# Reading a Binding Site: Aromatic Strands, Prolines and Scattered Charge

The target was the DUF3575 domain-containing protein from *Polaribacter vadi*, and the binder was a minibinder of 75 residues. Every structure and every binding effect described here was calculated by computer; none was measured in a laboratory.

Target sequence: MSKKSLTIVVLLNTSILLCQTINSIKVDGLKSVLGIYQIELEHFKDNKWSYGLGFTFVDTSLRLFAKDETNSFDGFSISPFVRYYKNNNKSNSAFYQSNLRYFSVDLESDGKPREKMISLDINYGYQIKLYKKLFLETTIGIGAMYFLEGSETYKADFIPYPMLNLNITYKI

Starting design: SRARRLAFFLAAFFPVGSRIEPIDGNDRSYVVTQRIGNFYFVYIFDEDDNLYFYLFRADDDGRLRLLFFLFVRRR

In silico complex, binder last:
């Protein structure tokens, strides 16, 4: 599958997901401290399967700690995902989640083009009902990242990475 | 540098267990370490912006066993 084909697949899935009923909204509290603001919108297909769309805005100049400009970068990500709950989507449950992520980030502040990347990560998580419709979710996973347009910085096929998320979730 | 910015992107976007350290006596080389359980994801960015990736597994004694290595040459 070509790099352009992967981008098209992400964009098409994003468009389809925007037409669905939203059953759950998630905000990543851990990343927010770092200036990475991630929201996920989830649609419950049934009691076990769900799919959705993540939106991430990155501006590390807004982080609460370490406001050194030499460490700052900005960008965004769009991430369709699929989740399978081992029990069900309205109670304490483990789940599996796979995310396909498109990134557009400025890793250099010298006028060079933004880096375009696609990644896939697979996660295992657990959600805990806190109060009524409020849930806390933690996830752990592993993924691989791929530069779409041949990074000016790196000529690499894939860069592996771990993933950890801590979400505050409201179920509608 | 670009290597530093990529290191901070990795640490910020995939943050848990992430640590960024200059290599002894070299302000332009960095190590990013990300830990999940007994697995260590280690990214070394050298002065020429090359990337060395190591995946280690720690045994019960804390010794690191190399599972996977990848070298990424700067363009």
């Amino acid at each position: 599958m070509s790099k352009k084909s992967l981008t098209i697949v992400v964009l098409l899935n994003t468009s389809i997901l925007l037409c669905q009923t939203i059953n759950s909204i998630k905000v990543d509290g851990l990343k927010s401290v770092l200036g990475i603001y991630q929201i996920e919108l989830e649609h419950f297909k049934d009691n076990k399967w769900s799919y959705g769309l993540g939106f991430t805005f990155v501006d590390t100049s807004l982080r609460l700690f370490a406001k050194d400009e030499t460490n700052s970068f900005d960008g965004f990500s769009i991430s369709p995902f699929v989740r399978y709950y081992k029990n069900n989507n309205k109670s304490n449950s483990a789940f599996y989640q796979s995310n396909l992520r498109y990134f557009s980030v400025d890793l250099e502040s010298d006028g060079k083009p933004r880096e375009k990347m696609i990644s896939l990560d697979i996660n295992y998580g657990y959600q805990i009902k806190l109060y009524k419709k409020l849930f806390l979710e933690t996830t752990i996973g592993i993924g691989a990242m791929y530069f779409l347009e041949g990074s000016e910085t790196y000529k690499a096929d894939f860069i592996p990475y771990p993933m950890l998320n801590l979400n505050i979730t409201y179920k509608i | 540098s670009r290597a530093r910015r990529l290191a901070f992107f990795l640490a910020a976007f995939f943050p848990v267990g992430s640590r960024i350290e200059p290599i002894d006596g070299n302000d332009r080389s960095y190590v990013v370490t990300q830990r999940i359980g007994n697995f260590y994801f280690v990214y070394i960015f050298d002065e020429d912006d090359n990337l060395y990736f190591y995946l280690f597994r720690a045994d019960d004694d804390g010794r690191l066993r190399l599972l996977f290595f990848l070298f990424v040459r700067r363009r």

The site posed a problem of mixed chemistry. Much of the target's surface there was greasy, with F103, V105, M117, I140, I142 and M145 lying on strands and a stretch of I159, P160, Y161 and P162 alongside. Around this lay polar loops and charged residues of both signs: the acids D68, E108, E152 and D157, and the lysines K112 and K155. A binder had to cover the greasy part with side chains of the right size and meet the charged part with partners of the right sign. The starting design, the first working design, did so with a helix at its front, a turn, and a set of strands ending in a short loop.

## The first helix and the turn after it

The first mutation, R2D, lay near the start of the binder's helix. The binding call for R2D against the target was no clear change, as predicted, and the working design was kept. R2 had formed salt bridges with the target's E108 and E152, had packed against E108 and T153, and had sat close to the like-charged K112. The mutant could not be placed reliably enough to read its contacts. Aspartate should repel those acids, yet it would also remove the clash with K112, which may be why the two effects roughly cancelled.

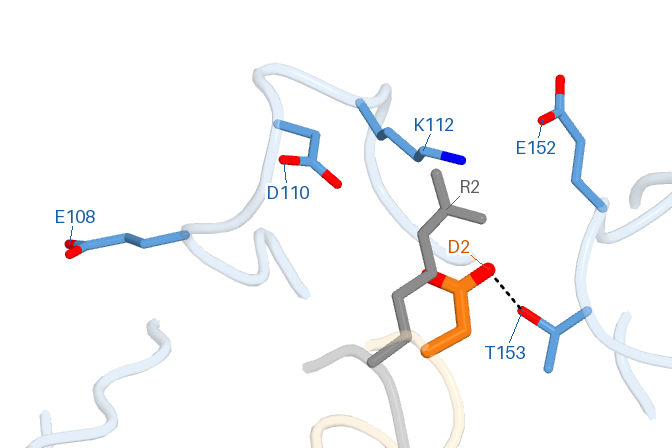
Close-up of R2D, with the old side chain in gray, the new one in orange and the target's E108, D110, K112, E152 and T153 in blue. In every panel, a dashed line is a polar contact in that particular model; the description keeps to bonds found in a majority of the models.

The second mutant combined R4Q, on the helix, with Y43L, on a central strand. What the pair did to predicted binding, relative to the working design, was reduce it, so neither was carried forward. R4 had only grazed the target's T70 and N71. Y43 had packed on I159, and its side chain had hydrogen-bonded to the backbone of P160. The model gave no dependable placement for the mutant. Leucine cannot make that hydrogen bond, a likely part of the cost, but the two mutations were not separated.

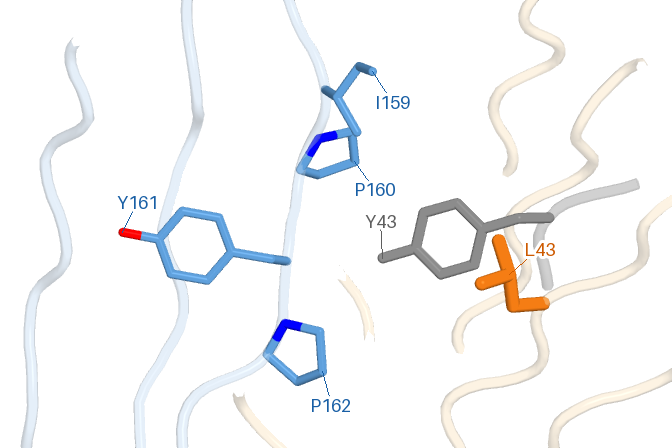
Close-up of Y43L near the target's I159, P160, Y161 and P162.

Next came F13V, on the helix, together with N50V, on a strand. The double mutant showed poorer predicted binding, and the working design stood. F13 had packed on the target's I36, T56 and F103, whereas N50 had made only slight contact with Y154. No trustworthy pose was available afterwards. Valine is smaller than phenylalanine and has no ring, so lost greasy contact at position 13 is a reasonable suspicion, though the pairing leaves it unproven.

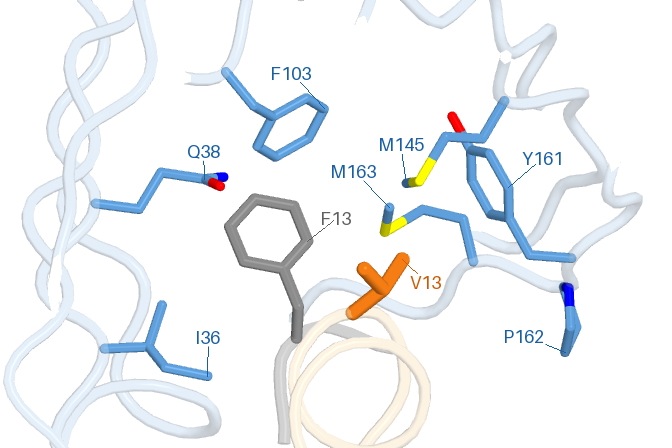
Close-up of F13V near the target's I36, Q38, F103, M145, Y161, P162 and M163.

In the turn after the helix, F14G took away a whole side chain. With it, the complex was predicted to stay about as strong as before, and the mutation was not adopted. F14 had packed on the target's M145, Y161 and M163. G14 instead made a hydrogen bond from its backbone to K31. Elsewhere R75 gained contact with G150, while F45 lost its packing on Y154. The new bond may have offset some of the lost ring contact, but the contacts do not fully explain so even a result.

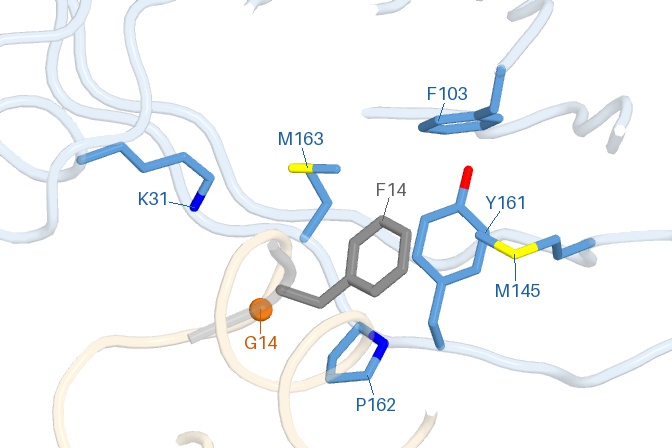
Close-up of F14G near the target's K31, F103, M145, Y161, P162 and M163.

F8L changed the ring at position 8 of the helix to a smaller greasy side chain. In this mutant, recognition of the target was predicted to be essentially intact, and the working design did not change. F8 had packed on the polar N71; L8 packed on F73. Binder residue L70 also gained contact with F158, while R2 lost its salt bridge with E152. A greasy contact gained against a charged one lost is a plausible balance.

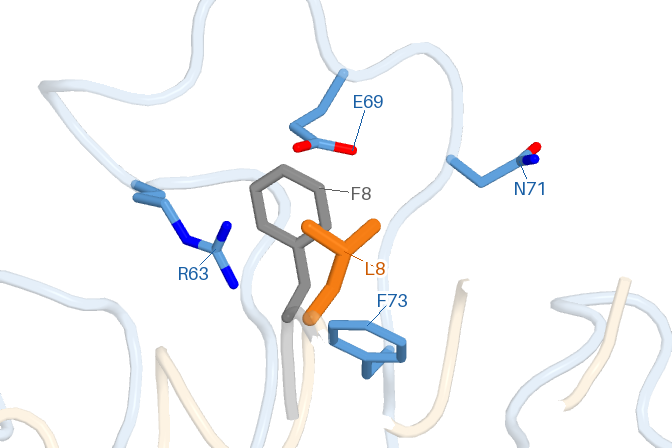
Close-up of F8L near the target's R63, E69, N71 and F73.

A11M enlarged a small helix residue. The binding call for A11M against the target was predicted to be about even, so A11 remained. Neither side chain held a steady contact with the target. F13 gained a backbone-to-backbone hydrogen bond with L164, but R2 lost its salt bridge with E152 and F45 its packing on Y154. Since position 11 did not engage the target, its size probably mattered little.

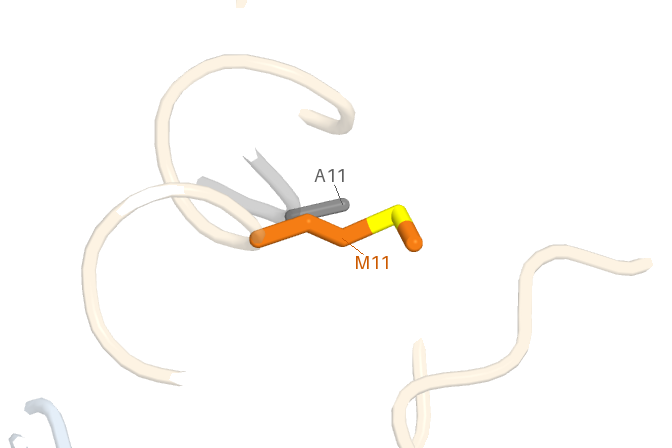
Close-up of A11M, where no target residue is near enough to be drawn.

F9A cut back a ring in the middle of the greasy patch. What it did to predicted binding, relative to the working design, was essentially nothing, and F9 was retained. That ring had packed on the target's F73, F103, V105, L107, M117 and M145, so a loss might have been expected. The mutant's placement was too uncertain to show what replaced those contacts, and the result remains unexplained.

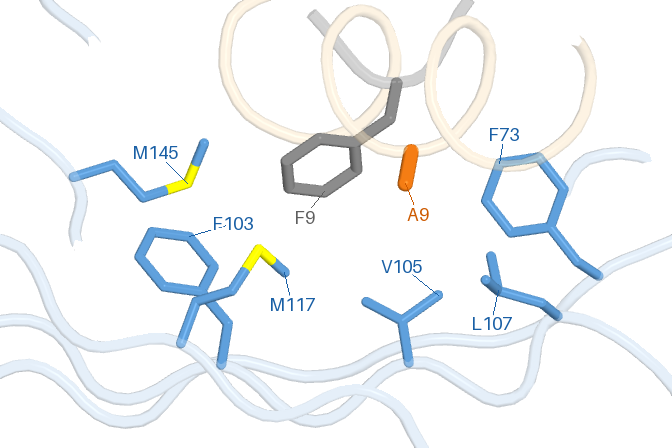
Close-up of F9A near the target's F73, F103, V105, L107, M117 and M145.

L10E put a negative charge on the neighboring helix position. The mutant showed poorer predicted binding and was set aside. L10 had only lightly touched the target's M145, and the model offered no pose for E10 firm enough to interpret. A charged side chain is poorly suited to a greasy neighbor such as methionine, which may account for some of the loss.

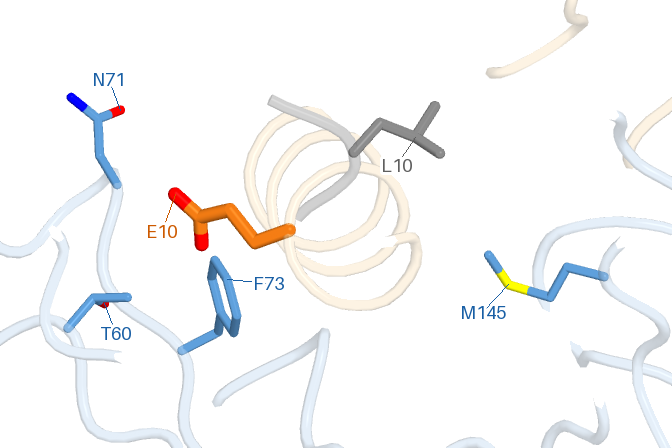
Close-up of L10E, laid onto the earlier design's pose, near the target's T60, N71, F73 and M145.

## The central strands and the proline stretch

F41W exchanged one aromatic side chain for a larger one on the binder's third strand. Owing to F41W, the complex was predicted to strengthen greatly, and W41 entered the working design. F41 had packed on the target's I142, Y161 and P162; W41 kept all three and added P160. Elsewhere R4 gained a salt bridge with D68 and a hydrogen bond to T70, and F13 reached M145. R2 moved away from K112 but lost its salt bridge with E152, and I36 lost I140. The broader aromatic surface lying against the prolines is the likeliest source of the gain.

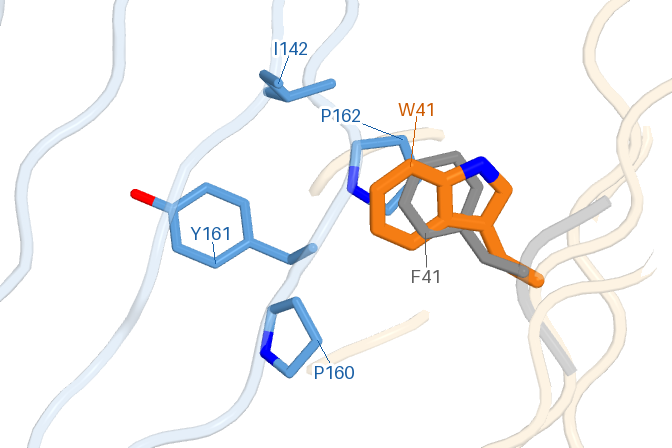
Close-up of F41W near the target's I142, P160, Y161 and P162.

With W41 in place, F9W tried the same exchange on the helix. In this mutant, recognition of the target was predicted to be much poorer, and F9 stayed. W9 still packed on the target's F73, F103, M117 and M145 but lost V105 and L107. The space around position 9 probably does not welcome the extra bulk, a reading that does not conflict with the even result for the smaller alanine.

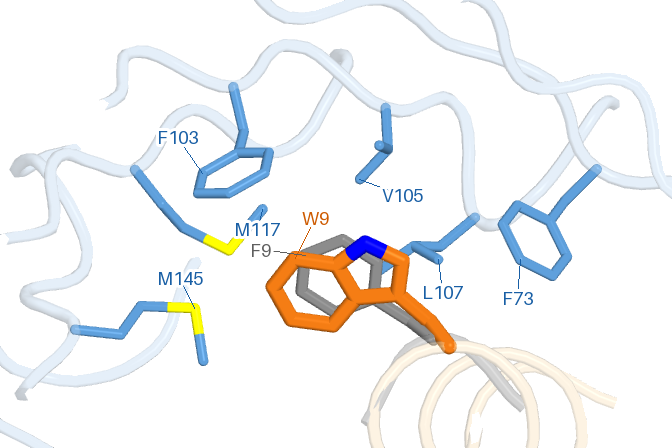
Close-up of F9W near the target's F73, F103, V105, L107, M117 and M145.

Q34F and L70R then changed two strand positions at once. The binding call for the pair against the target was a predicted gain, and both joined the working design. At position 34, glutamine and phenylalanine alike packed on the target's P162. At position 70, leucine had packed on F158; arginine kept that contact and added a salt bridge with D157 and a hydrogen bond from its side chain to the backbone of F158. L51 also gained F147, and F68 gained P160. Arginine's positive charge suits D157, but the gain cannot be divided between the two mutations.

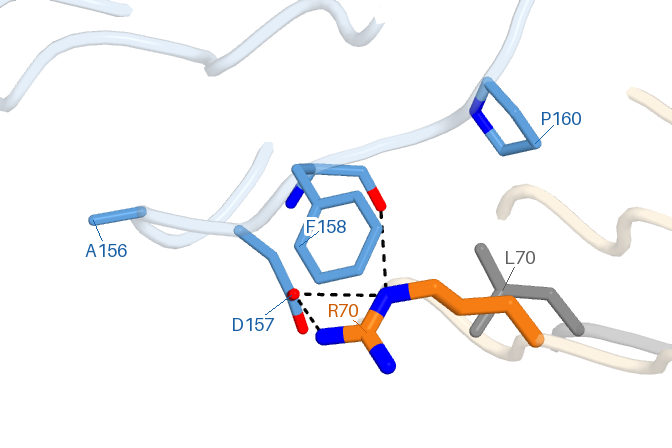
Close-up of L70R near the target's A156, D157, F158 and P160.

The next mutant joined F34A to W41F, trimming both aromatic side chains. What the two did to predicted binding, relative to the working design, was reduce it severely, so F34 and W41 were kept. A34 barely reached the target's P162, and F41 packed on I142, Y161 and P162 but no longer on P160. D49 gained a backbone hydrogen bond to Y154, and F68 gained contact with F158. Less aromatic surface against the prolines probably did the harm, with each mutation's share unknown.

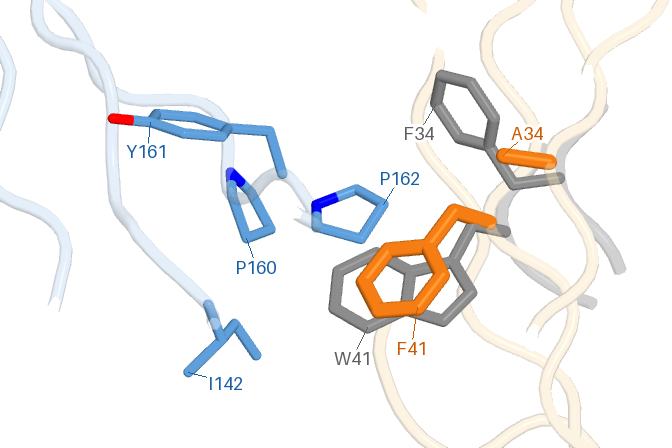
Close-up of W41F and F34A near the target's I142, P160, Y161 and P162.

## Turn, helix and strands together

F14I and R75H altered the turn and the chain's last residue together. The double mutant showed far poorer predicted binding and was not carried forward. F14 had packed on the target's I140, P162, M163 and L164; I14 packed on Y161 and P162. The side chain of R75 had hydrogen-bonded to the backbones of L148, E149, S151 and Y154. H75 lost those bonds, though it kept the backbone pairing with T153 and packed on Y154 and K155. R5 also lost F73, and F13 its backbone bond with L164. The loss of arginine's hydrogen bonds is a likely contributor, but the mutations were never tested apart.

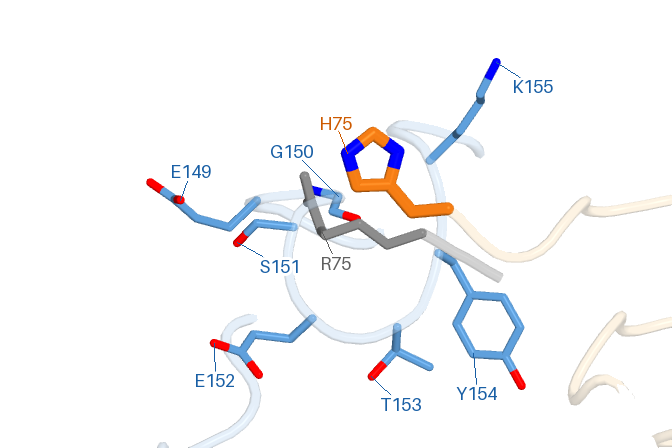
Close-up of R75H near the target's E149, G150, S151, E152, T153, Y154 and K155.

A11K returned to the helix with a long, charged side chain. Owing to A11K, the complex was predicted to be neither clearly stronger nor clearly weaker, and A11 was retained. Neither residue made a steady contact with the target. As with methionine, a side chain that does not meet the target probably has little to offer it.

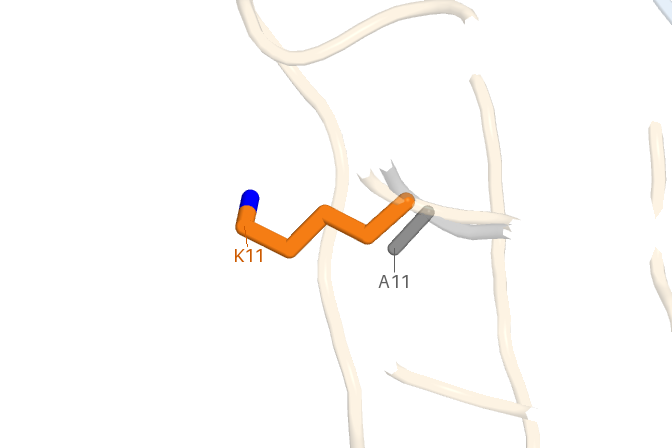
Close-up of A11K, where no target residue is near enough to be drawn.

F45Y added a single hydroxyl group to a strand ring. In this mutant, recognition of the target was predicted to be far poorer, so F45 stayed. The contacts give no reason: F45 had barely brushed the target's Y154, while Y45 packed on it. D49 gained a backbone hydrogen bond to Y154 and F68 gained F158, with only R2's contact with L107 lost.

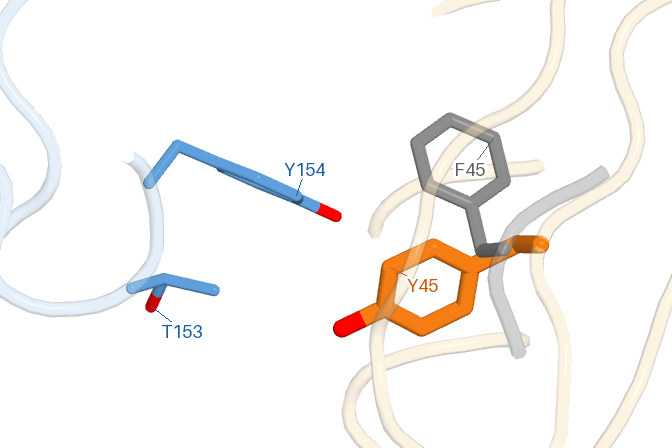
Close-up of F45Y near the target's T153 and Y154.

Y43D replaced the strand tyrosine with a short acid. The binding call for Y43D against the target was a large predicted loss, and Y43 was kept. The tyrosine's packing on the target's I159 and its side chain's hydrogen bond to the backbone of P160 both vanished, and D43 made no steady contact. R2 gained a salt bridge with E115 and contacts with T153, but R5 and F8 lost F73, and I36 lost P162. A small charged group is a poor substitute for a ring beside isoleucine and proline.

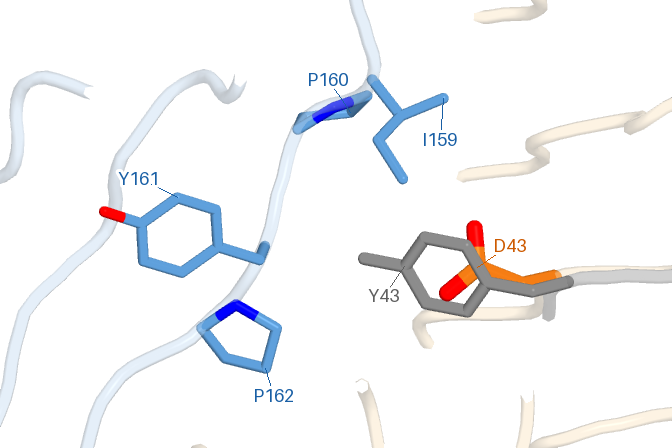
Close-up of Y43D near the target's I159, P160, Y161 and P162.

R5F swapped charge for an aromatic ring on the helix. What it did to predicted binding, relative to the working design, was close to nothing, and R5 remained. The side chain of R5 had hydrogen-bonded to the backbones of the target's S72 and L107 while packing on F73, L107 and E108. F5 lost those bonds but kept the packing and added N71. Around it, P15 exchanged L34 for L164, R75 gained E152, F8 lost F73 and V16 lost L30. Added ring contact may have paid for the missing hydrogen bonds.

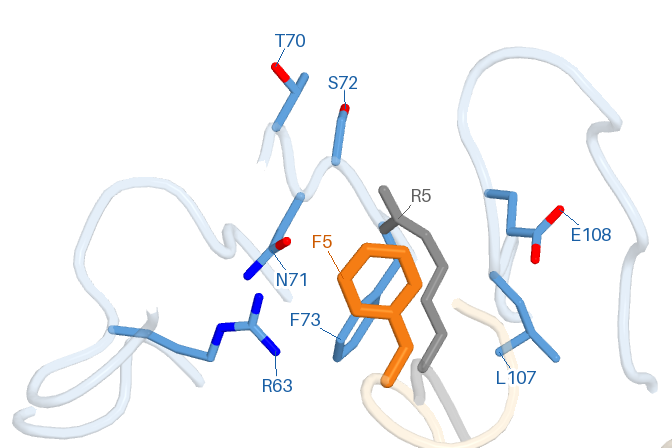
Close-up of R5F near the target's R63, T70, N71, S72, F73, L107 and E108.

R74P altered the loop at the binder's end. The mutant showed better predicted binding, and P74 was taken into the working design. Both side chains only skimmed the target's T153, Y154 and K155, and the one other change was R4's loss of contact with N71. The contacts therefore explain little; removing a positive charge near K155 may have helped.

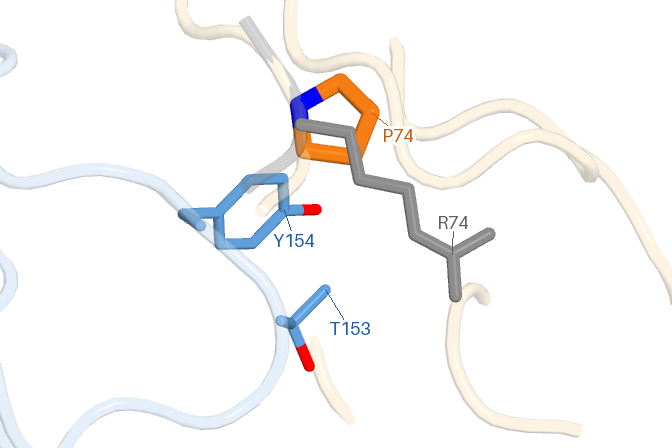
Close-up of R74P near the target's T153 and Y154.

The best design overall was this last one, carrying Q34F, F41W, L70R and R74P. It was predicted to bind far better than the starting design.

Final design: SRARRLAFFLAAFFPVGSRIEPIDGNDRSYVVTFRIGNFYWVYIFDEDDNLYFYLFRADDDGRLRLLFFRFVRPR

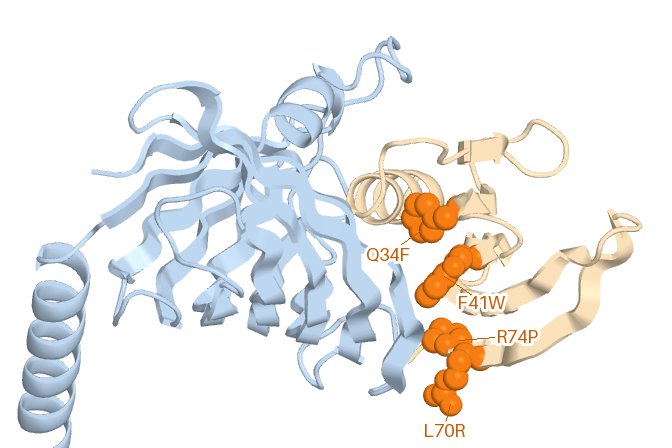
The whole final complex, with the target pale blue, the binder pale orange, and the side chains that differ from the start shown as orange spheres.

## What this target wants from a binder

The predictions favor broad aromatic contact with the target's proline stretch. Position 41 is the clearest case: tryptophan gave a large gain alone, and returning to phenylalanine, alongside F34A, came with a large loss. Phenylalanine at 34 fits the same pattern, though it was only ever changed in company. Position 43 favors tyrosine, which pairs a ring with a hydrogen bond; aspartate was heavily penalized, and leucine fared worse in a pair.

On the helix, the predictions advise against tryptophan at 9, where even alanine was tolerated in the starting design, and against a negative charge at 10. Phenylalanine at 13 looks worth keeping, though its evidence comes from a pair. Position 45 favors phenylalanine over tyrosine for reasons the contacts do not show. Positions 5, 8 and 11 tolerated the changes tried, as did position 2, so they offer freedom rather than leverage.

Toward the binder's end, arginine at 70 suits the target's D157, and arginine at 75 suits the exposed backbone around E149, but both lessons rest on paired mutations. Proline at 74 was favored on its own. Position 14 accepted glycine, while isoleucine there appeared only in a losing pair. In general, the predictions favor wide rings against the prolines, positive charge beside the acids, and no added bulk or negative charge where the helix meets the greasy patch.